Client: The target is an AlpA family phage regulatory protein from Burkholderiales: MEKLQALQVEMPQAGYIRQAGLLEVLPISPATLWRWVNKDAFPKPVKLSSRVTAWRFDEVRCWLQANG
The starting nanobody, numbered sequentially, is: QVQLQESGGGLVQAGGSLRLSCAASGNIGVIIDFGWYRQAPGKERELVASITNYGRTNYADSVKGRFTISRDNAKNTVYLQMNSLKPEDTAVYYCAAEILLPSGRVLSGGSDYNYWGQGTQVTVSS

The predicted pose of the binder on its target:
Amino acid sequence: MEKLQALQVEMPQAGYIRQAGLLEVLPISPATLWRWVNKDAFPKPVKLSSRVTAWRFDEVRCWLQANG
Amino acid sequence: QVQLQESGGGLVQAGGSLRLSCAASGNIGVIIDFGWYRQAPGKERELVASITNYGRTNYADSVKGRFTISRDNAKNTVYLQMNSLKPEDTAVYYCAAEILLPSGRVLSGGSDYNYWGQGTQVTVSS
């Protein structure tokens, strides 16, 4: 509940969030985040360019709502 | 304060079926992953099956086609349907989970599972 409310208040309604921003609202290590991605337990990121990897904000929000 | 409680073990004839259940209780945020492990006497504990919160499953080769893992996220419960049981399936079966607490804390670094049940005995007689 509290995580969903915090994310809904602070995250953009649409668009993308990069790893640093995501880890500010989901306080886990980068290693944990990628372990979850790799075992299909968290939304996969998209490459916006060769140097920019980000998550769709809608997918992160849905993940939190569906799991919590 | 989080507890995992297995049930459904027992004695069964070869070729029979059992369904194990494991319910997570306490102050749970998100259950990322459930796993079933087993340990037979004199052997190392081995992963039998796992299931993520998205429903991705993995199975040990020795149980593929006979065992089915499933979960009910509303009840924080994982199941293991064990069909066509063989004497070599005899073991203590343990439920394990990776759980994110509501505070957002997860064990860092190296462990897939941070909570374990006490185990339930499954004995398959010939």
């Amino acid at each position: 509940m509290e995580k969903l409310q915090a994310l809904q208040v602070e995250m953009p309604q649409a668009g993308y969030i990069r790893q640093a921003g995501l880890l500010e609202v989901l306080p886990i290590s980068p290693a944990t985040l990628w372990r979850w991605v790799n075992k299909d337990a968290f939304p996969k990121p998209v490459k916006l360019s060769s140097r920019v990897t980000a998550w769709r904000f809608d997918e992160v929000r849905c993940w939190l709502q569906a799991n919590g | 304060q989080v507890q995992l409680q297995e049930s459904g073990g027992g004695l069964v004839q070869a070729g029979g079926s059992l369904r194990l259940s494991c319910a997570a209780s306490g102050n749970i945020g998100v259950i990322i992953d459930f796993g079933w492990y087993r340990q037979a006497p004199g052997k190392e504990r081995e992963l039998v099956a796992s299931i993520t919160n998205y429903g991705r499953t993995n199975y040990a080769d020795s149980v593929k086609g006979r065992f089915t893992i499933s979960r009910d996220n509303a009840k924080n419960t994982v199941y293991l349907q064990m069909n066509s049981l063989k004497p070599e399936d005899t073991a203590v079966y343990y439920c394990a989970a990776e759980i994110l607490l509501p505070s957002g804390r997860v064990l860092s670094g190296g462990s897939d599972y941070n909570y374990w049940g006490q185990g339930t005995q499954v004995t398959v007689s010939s």
Where do they meet?

Consultant: The binder's CDR loops cover target helix residues Arg35, Trp36, Lys39, Trp63 and Asn67, and the loop from Asp40 to Pro43. All structures and outcomes here are computed, not measured.

Client: Binder Tyr54 in CDR2 lies against target Asp40 through Pro43 and Trp63. Is the predicted effect of p.Tyr54Ile positive, negative or null?

Consultant: Null. Isoleucine keeps target Ala41, Phe42 and Trp63, so a ring seems dispensable. The baseline stays.

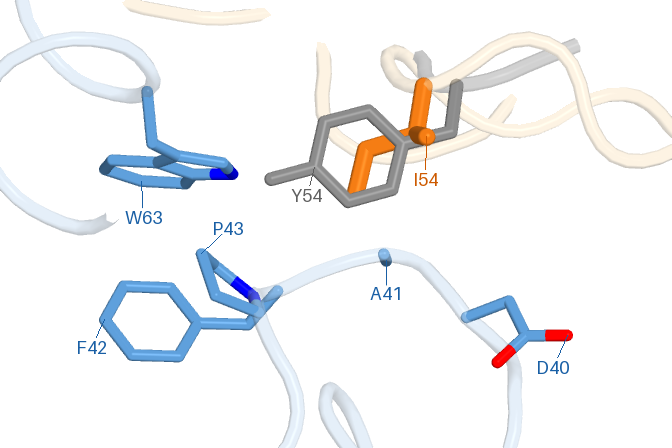
p.Tyr54Ile beside target Asp40 through Pro43 and Trp63, with the old side chain gray, the new orange and the target blue. The close-ups each come from a single predicted structure, whose polar contacts are dashed; a bond that most other predictions lack is treated as absent in the text.

Client: Binder Pro102 in CDR3 has no steady contact. Does p.Pro102Gly weaken binding?

Consultant: No, predicted binding looks unaffected. Glycine only grazes target Met1 and Leu4, and the baseline stands.

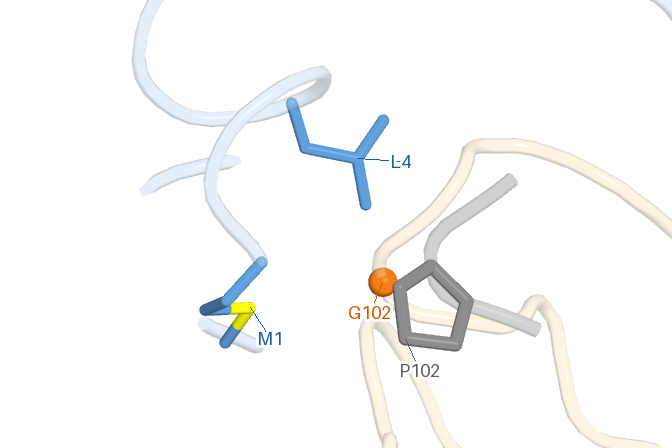
p.Pro102Gly with target Met1 and Leu4.

Client: Binder Asp33 in CDR1 salt-bridges target Lys39, while Gly110 in CDR3 has no lasting partner. Does p.Asp33Glu/p.Gly110Gln improve complementarity?

Consultant: Yes, modelled binding improves, making this the baseline. Glu33 keeps the bridge and also rests against Lys39, while Gln110 stays free. Extra reach may help, but neither swap is isolated.

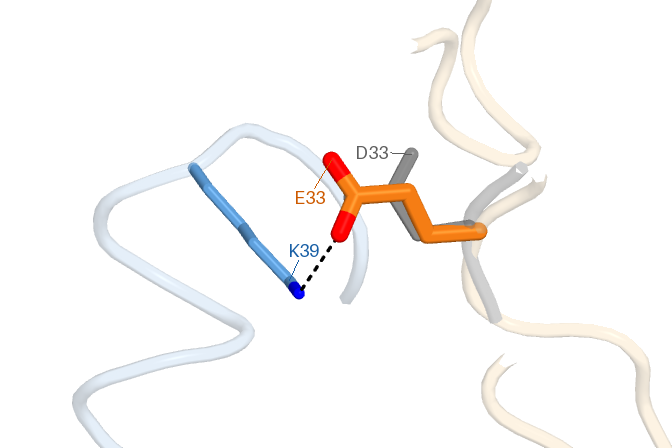
p.Asp33Glu with target Lys39.

Client: Binder Pro102 now brushes target Glu2 and Leu4. Does the nanobody bind better with p.Pro102Met?

Consultant: Yes, better by prediction, so it carries forward. Methionine nestles against target Glu2, Leu4 and Gln5, with backbone hydrogen bonds to Lys3 and Leu4. Glycine gave no gain, so the long side chain probably matters.

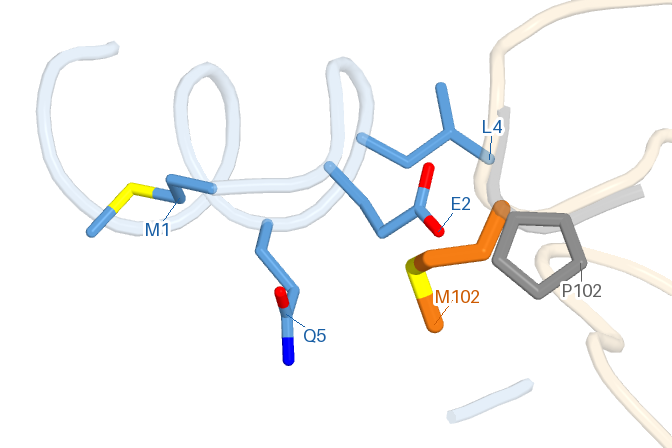
p.Pro102Met with target Met1, Glu2, Leu4 and Gln5.

Client: In CDR1, binder Ile31 skims target Asn67 and Glu33 pairs with Lys39. Would p.Ile31Phe/p.Glu33Asp improve on the baseline?

Consultant: No, it is a large predicted setback, with no reliable pose. Asp33 was tolerated earlier, which casts suspicion on the bulky phenylalanine without isolating it.

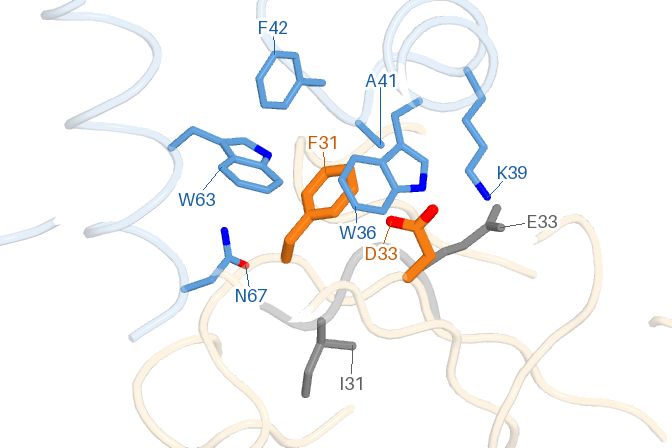
p.Ile31Phe/p.Glu33Asp laid onto the earlier pose, with target Trp36, Lys39, Trp63 and Asn67.

Client: Binder Glu98 in CDR3 salt-bridges target Arg35 and Lys39 and hydrogen-bonds to Trp36. What effect does p.Glu98Tyr have?

Consultant: Strongly negative in the model, which cannot place the binder with confidence. A large, neutral ring presumably cannot replace a carboxylate between positive charges.

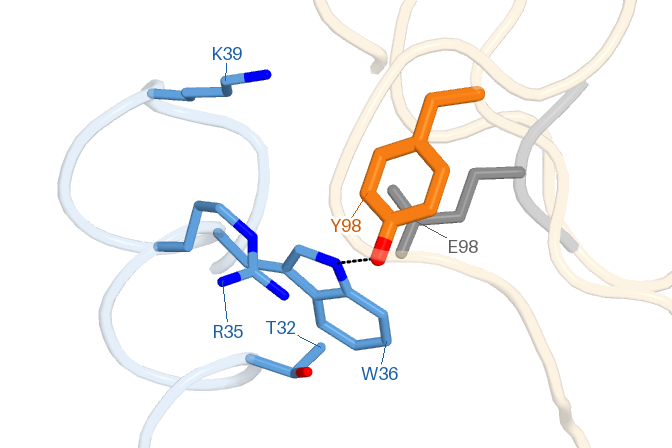
p.Glu98Tyr with target Thr32, Arg35, Trp36 and Lys39.

Client: Binder Arg56 in CDR2 hydrogen-bonds to the backbone of target Asn38 and leans on Lys39 and Asp40. Does p.Arg56Thr weaken binding?

Consultant: No, expected binding is about the same. Threonine touches and hydrogen-bonds to Asp40, perhaps compensating. The baseline keeps arginine.

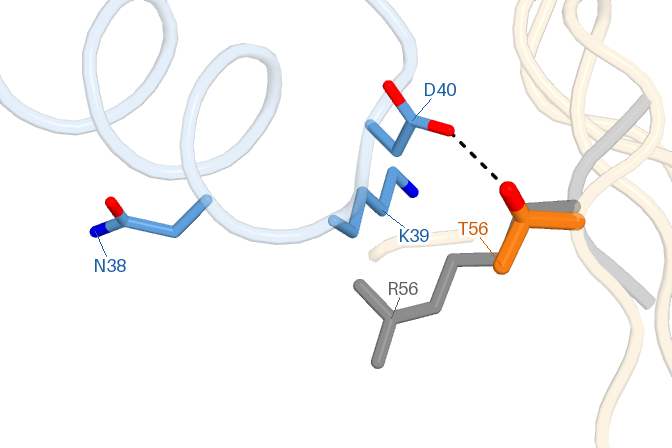
p.Arg56Thr with target Asn38, Lys39 and Asp40.

Client: Binder Asn53 in CDR2 touches target Ala41 and hydrogen-bonds to its backbone; Ser111 in CDR3 has no steady contact. Does p.Asn53Ser/p.Ser111Asn improve the fit?

Consultant: Yes, predicted binding improves, and both join the baseline. Ser53 keeps the hydrogen bond and Asn111 stays unengaged. Binder Arg56 gains a salt bridge to target Asp40, and framework Asn73 a hydrogen bond to target Asn67. Smaller serine may allow closer seating, though the swaps share the credit.

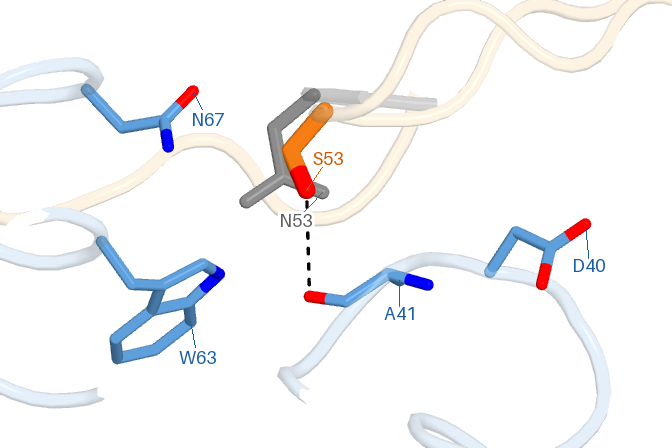
p.Asn53Ser with target Asp40, Ala41, Trp63 and Asn67.

Client: Binder Gly29 in CDR1 shares a backbone hydrogen bond with target Gly68, and Glu98 holds Arg35, Trp36 and Lys39. Is binding better with p.Gly29Asn/p.Glu98Asp?

Consultant: No, it is predicted to be far worse, with no dependable pose. Aspartate may fall short of its partners, or asparagine may strain the loop.

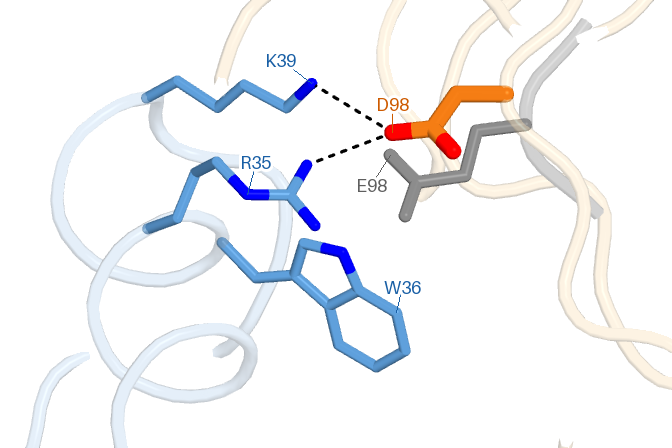
p.Glu98Asp with target Arg35, Trp36 and Lys39.

Client: Binder Gly104 in CDR3 lightly contacts target Lys3, Leu4 and Pro27. Would p.Gly104Asn be a step up?

Consultant: No, a major computed setback. Asparagine grazes only Pro27, and binder Asn27, Asn73 and Leu100 lose contacts with target Glu2, Asn67 and Trp63, respectively. The loop may need glycine's flexibility or size.

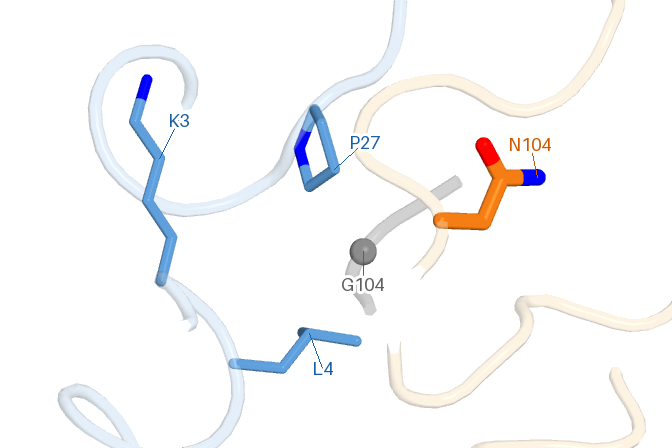
p.Gly104Asn with target Lys3, Leu4 and Pro27.

Client: Binder Tyr54 now meets target Asp40, Phe42, Pro43 and Trp63. Is p.Tyr54Leu positive, negative or null?

Consultant: Positive by prediction, and it becomes the baseline. Leucine trades Pro43 for Ala41, and binder Ser53 gains a hydrogen bond to target Trp63. Isoleucine was neutral in an earlier background, so shape or context probably counts alongside hydrophobicity.

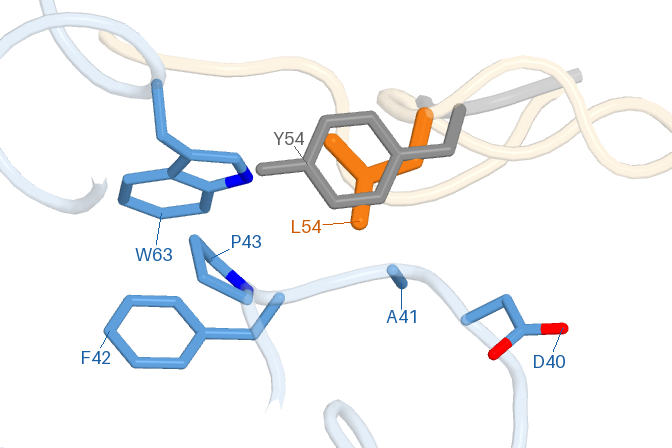
p.Tyr54Leu with target Asp40 through Pro43 and Trp63.

Client: Binder Tyr113 in CDR3 rests on target Arg35. Does p.Tyr113Phe weaken binding?

Consultant: Yes, in the model it does. Phenylalanine loses that contact, although binder Asp112 gains a salt bridge to Arg35. The hydroxyl may help position the ring.

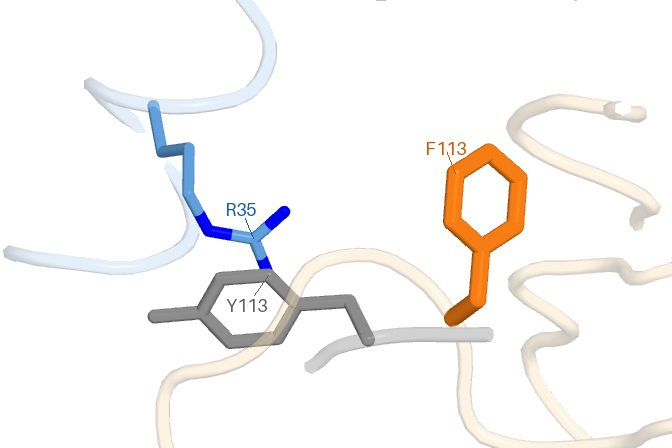
p.Tyr113Phe with target Arg35.

Client: Binder Phe34 in CDR1 lacks a steady partner, and Ser103 in CDR3 brushes target Glu2 and Lys3. Does p.Phe34Met/p.Ser103Asp improve complementarity?

Consultant: No, predicted binding worsens. Neither new residue holds the target. Asp103 might repel Glu2, or Met34 might unsettle the binder's core.

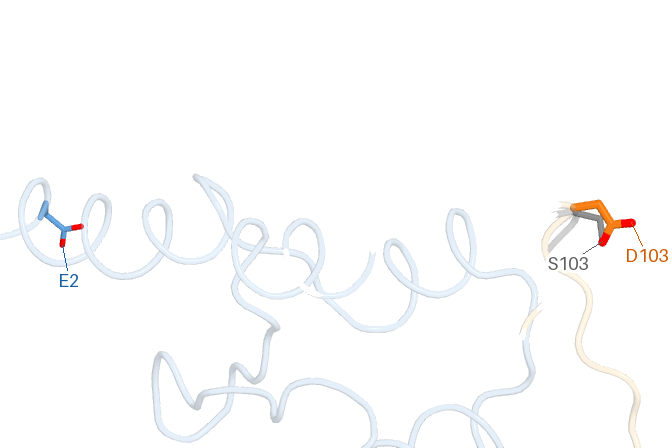
p.Ser103Asp with target Glu2.

Client: Binder Val106 in CDR3 sits against target Trp36. Does the nanobody bind better with p.Val106Leu?

Consultant: No, about the same by prediction. Leucine also meets Trp36, so either hydrophobe seems adequate. Valine stays.

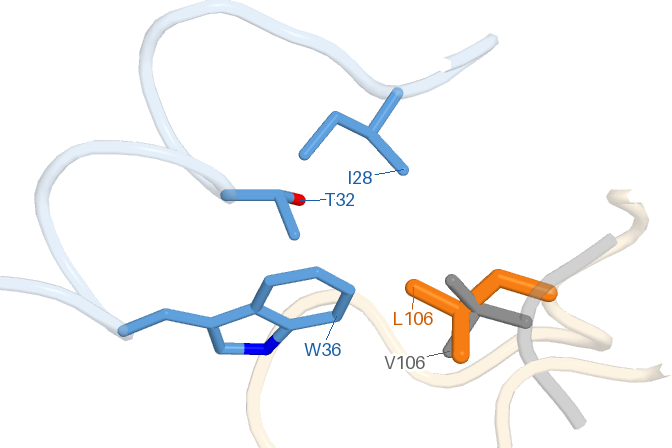
p.Val106Leu with target Ile28, Thr32 and Trp36.

Client: In CDR2, binder Thr52 and Ser53 hydrogen-bond to the backbone of target Asp40 and Ala41, respectively, and Ser53 also to Trp63. Would p.Thr52Val/p.Ser53Trp advance the baseline?

Consultant: No, the model shows a large setback. Val52 touches Asp40 and Ala41, and Trp53 reaches target Trp63, Ala66 and Asn67, but those hydrogen bonds vanish, a likely cost.

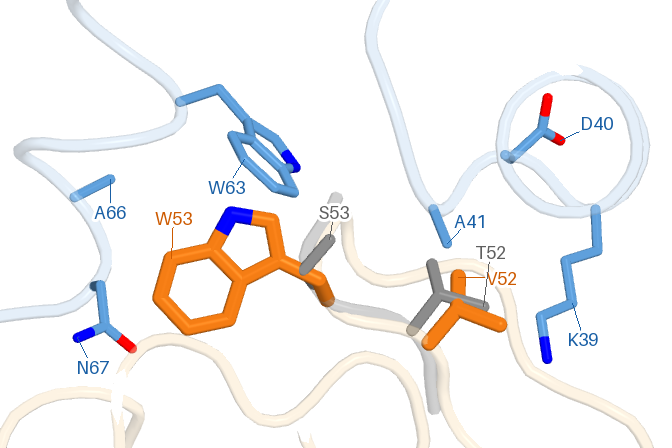
p.Thr52Val/p.Ser53Trp with target Lys39, Asp40, Ala41, Trp63, Ala66 and Asn67.

Client: With binder Ser53 bonded to target Ala41 and Trp63, what effect does p.Ser53Leu have alone?

Consultant: Strongly negative by prediction. Leucine presses against target Trp63 and Asn67, the hydrogen bonds go and the pose shifts. This position appears to need a compact polar residue.

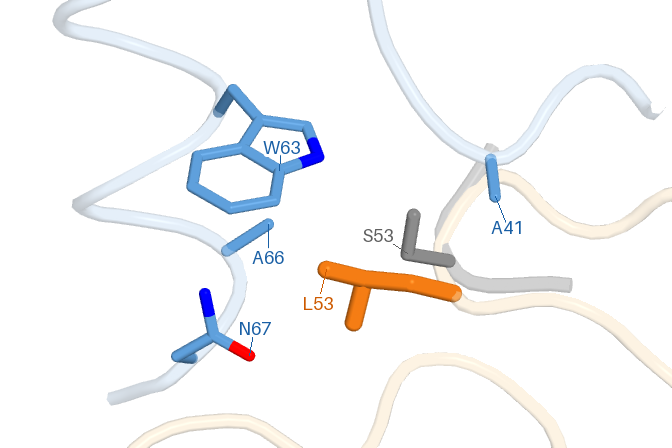
p.Ser53Leu with target Ala41, Trp63, Ala66 and Asn67.

Client: Binder Leu100 in CDR3 contacts target Leu4, Trp36 and Trp63. Does p.Leu100Asp weaken binding?

Consultant: Yes, it is expected to. Aspartate retains only Trp36 and the binder shifts, probably because a charge suits this hydrophobic patch poorly.

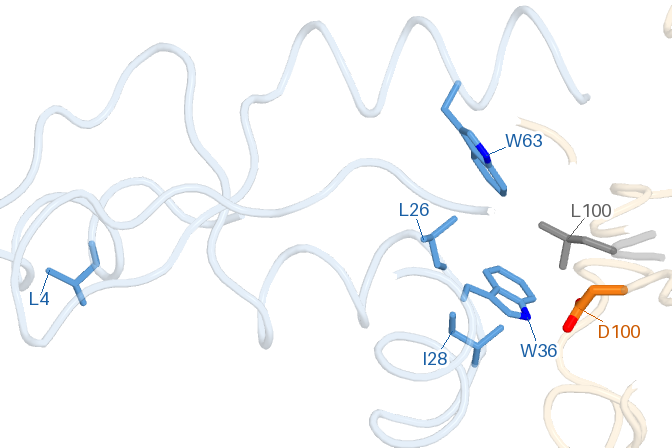
p.Leu100Asp with target Leu4, Leu26, Ile28, Trp36 and Trp63.

Client: Which design is best overall?

Consultant: The one carrying p.Asp33Glu/p.Asn53Ser/p.Tyr54Leu/p.Pro102Met/p.Gly110Gln/p.Ser111Asn: QVQLQESGGGLVQAGGSLRLSCAASGNIGVIIEFGWYRQAPGKERELVASITSLGRTNYADSVKGRFTISRDNAKNTVYLQMNSLKPEDTAVYYCAAEILLMSGRVLSGQNDYNYWGQGTQVTVSS
It is predicted to bind far better than the start, with moderate confidence in its interface.

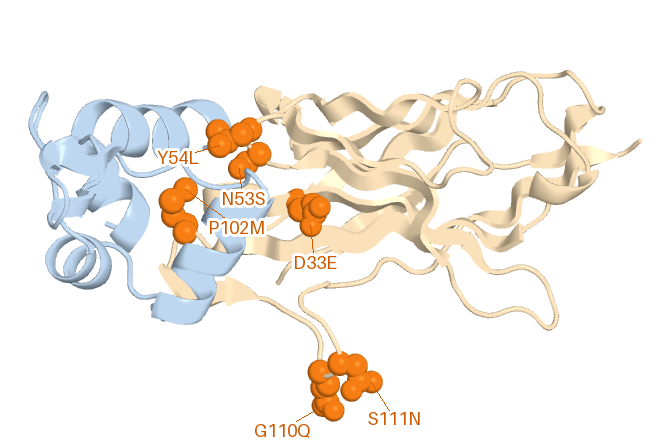
The final complex, target pale blue and binder pale orange, with changed side chains as orange spheres.

Client: What does this target want from a binder?

Consultant: The predictions favor binder Glu33 and Glu98 facing the target's positive Arg35 and Lys39 patch, with Tyr113 alongside. They favor hydrophobic binder Val30, Ile32, Leu54, Leu100 and Val106 over target Trp36 and Trp63, and Met102 along the target's N-terminus. Small polar Thr52 and Ser53 suit the backbone of target Asp40 and Ala41. Binder positions 56 and 106 allow some latitude. The predictions argue against bulky hydrophobes at binder position 53, replacing Glu98 or Gly104, an acid at 100, and removing Tyr113's hydroxyl.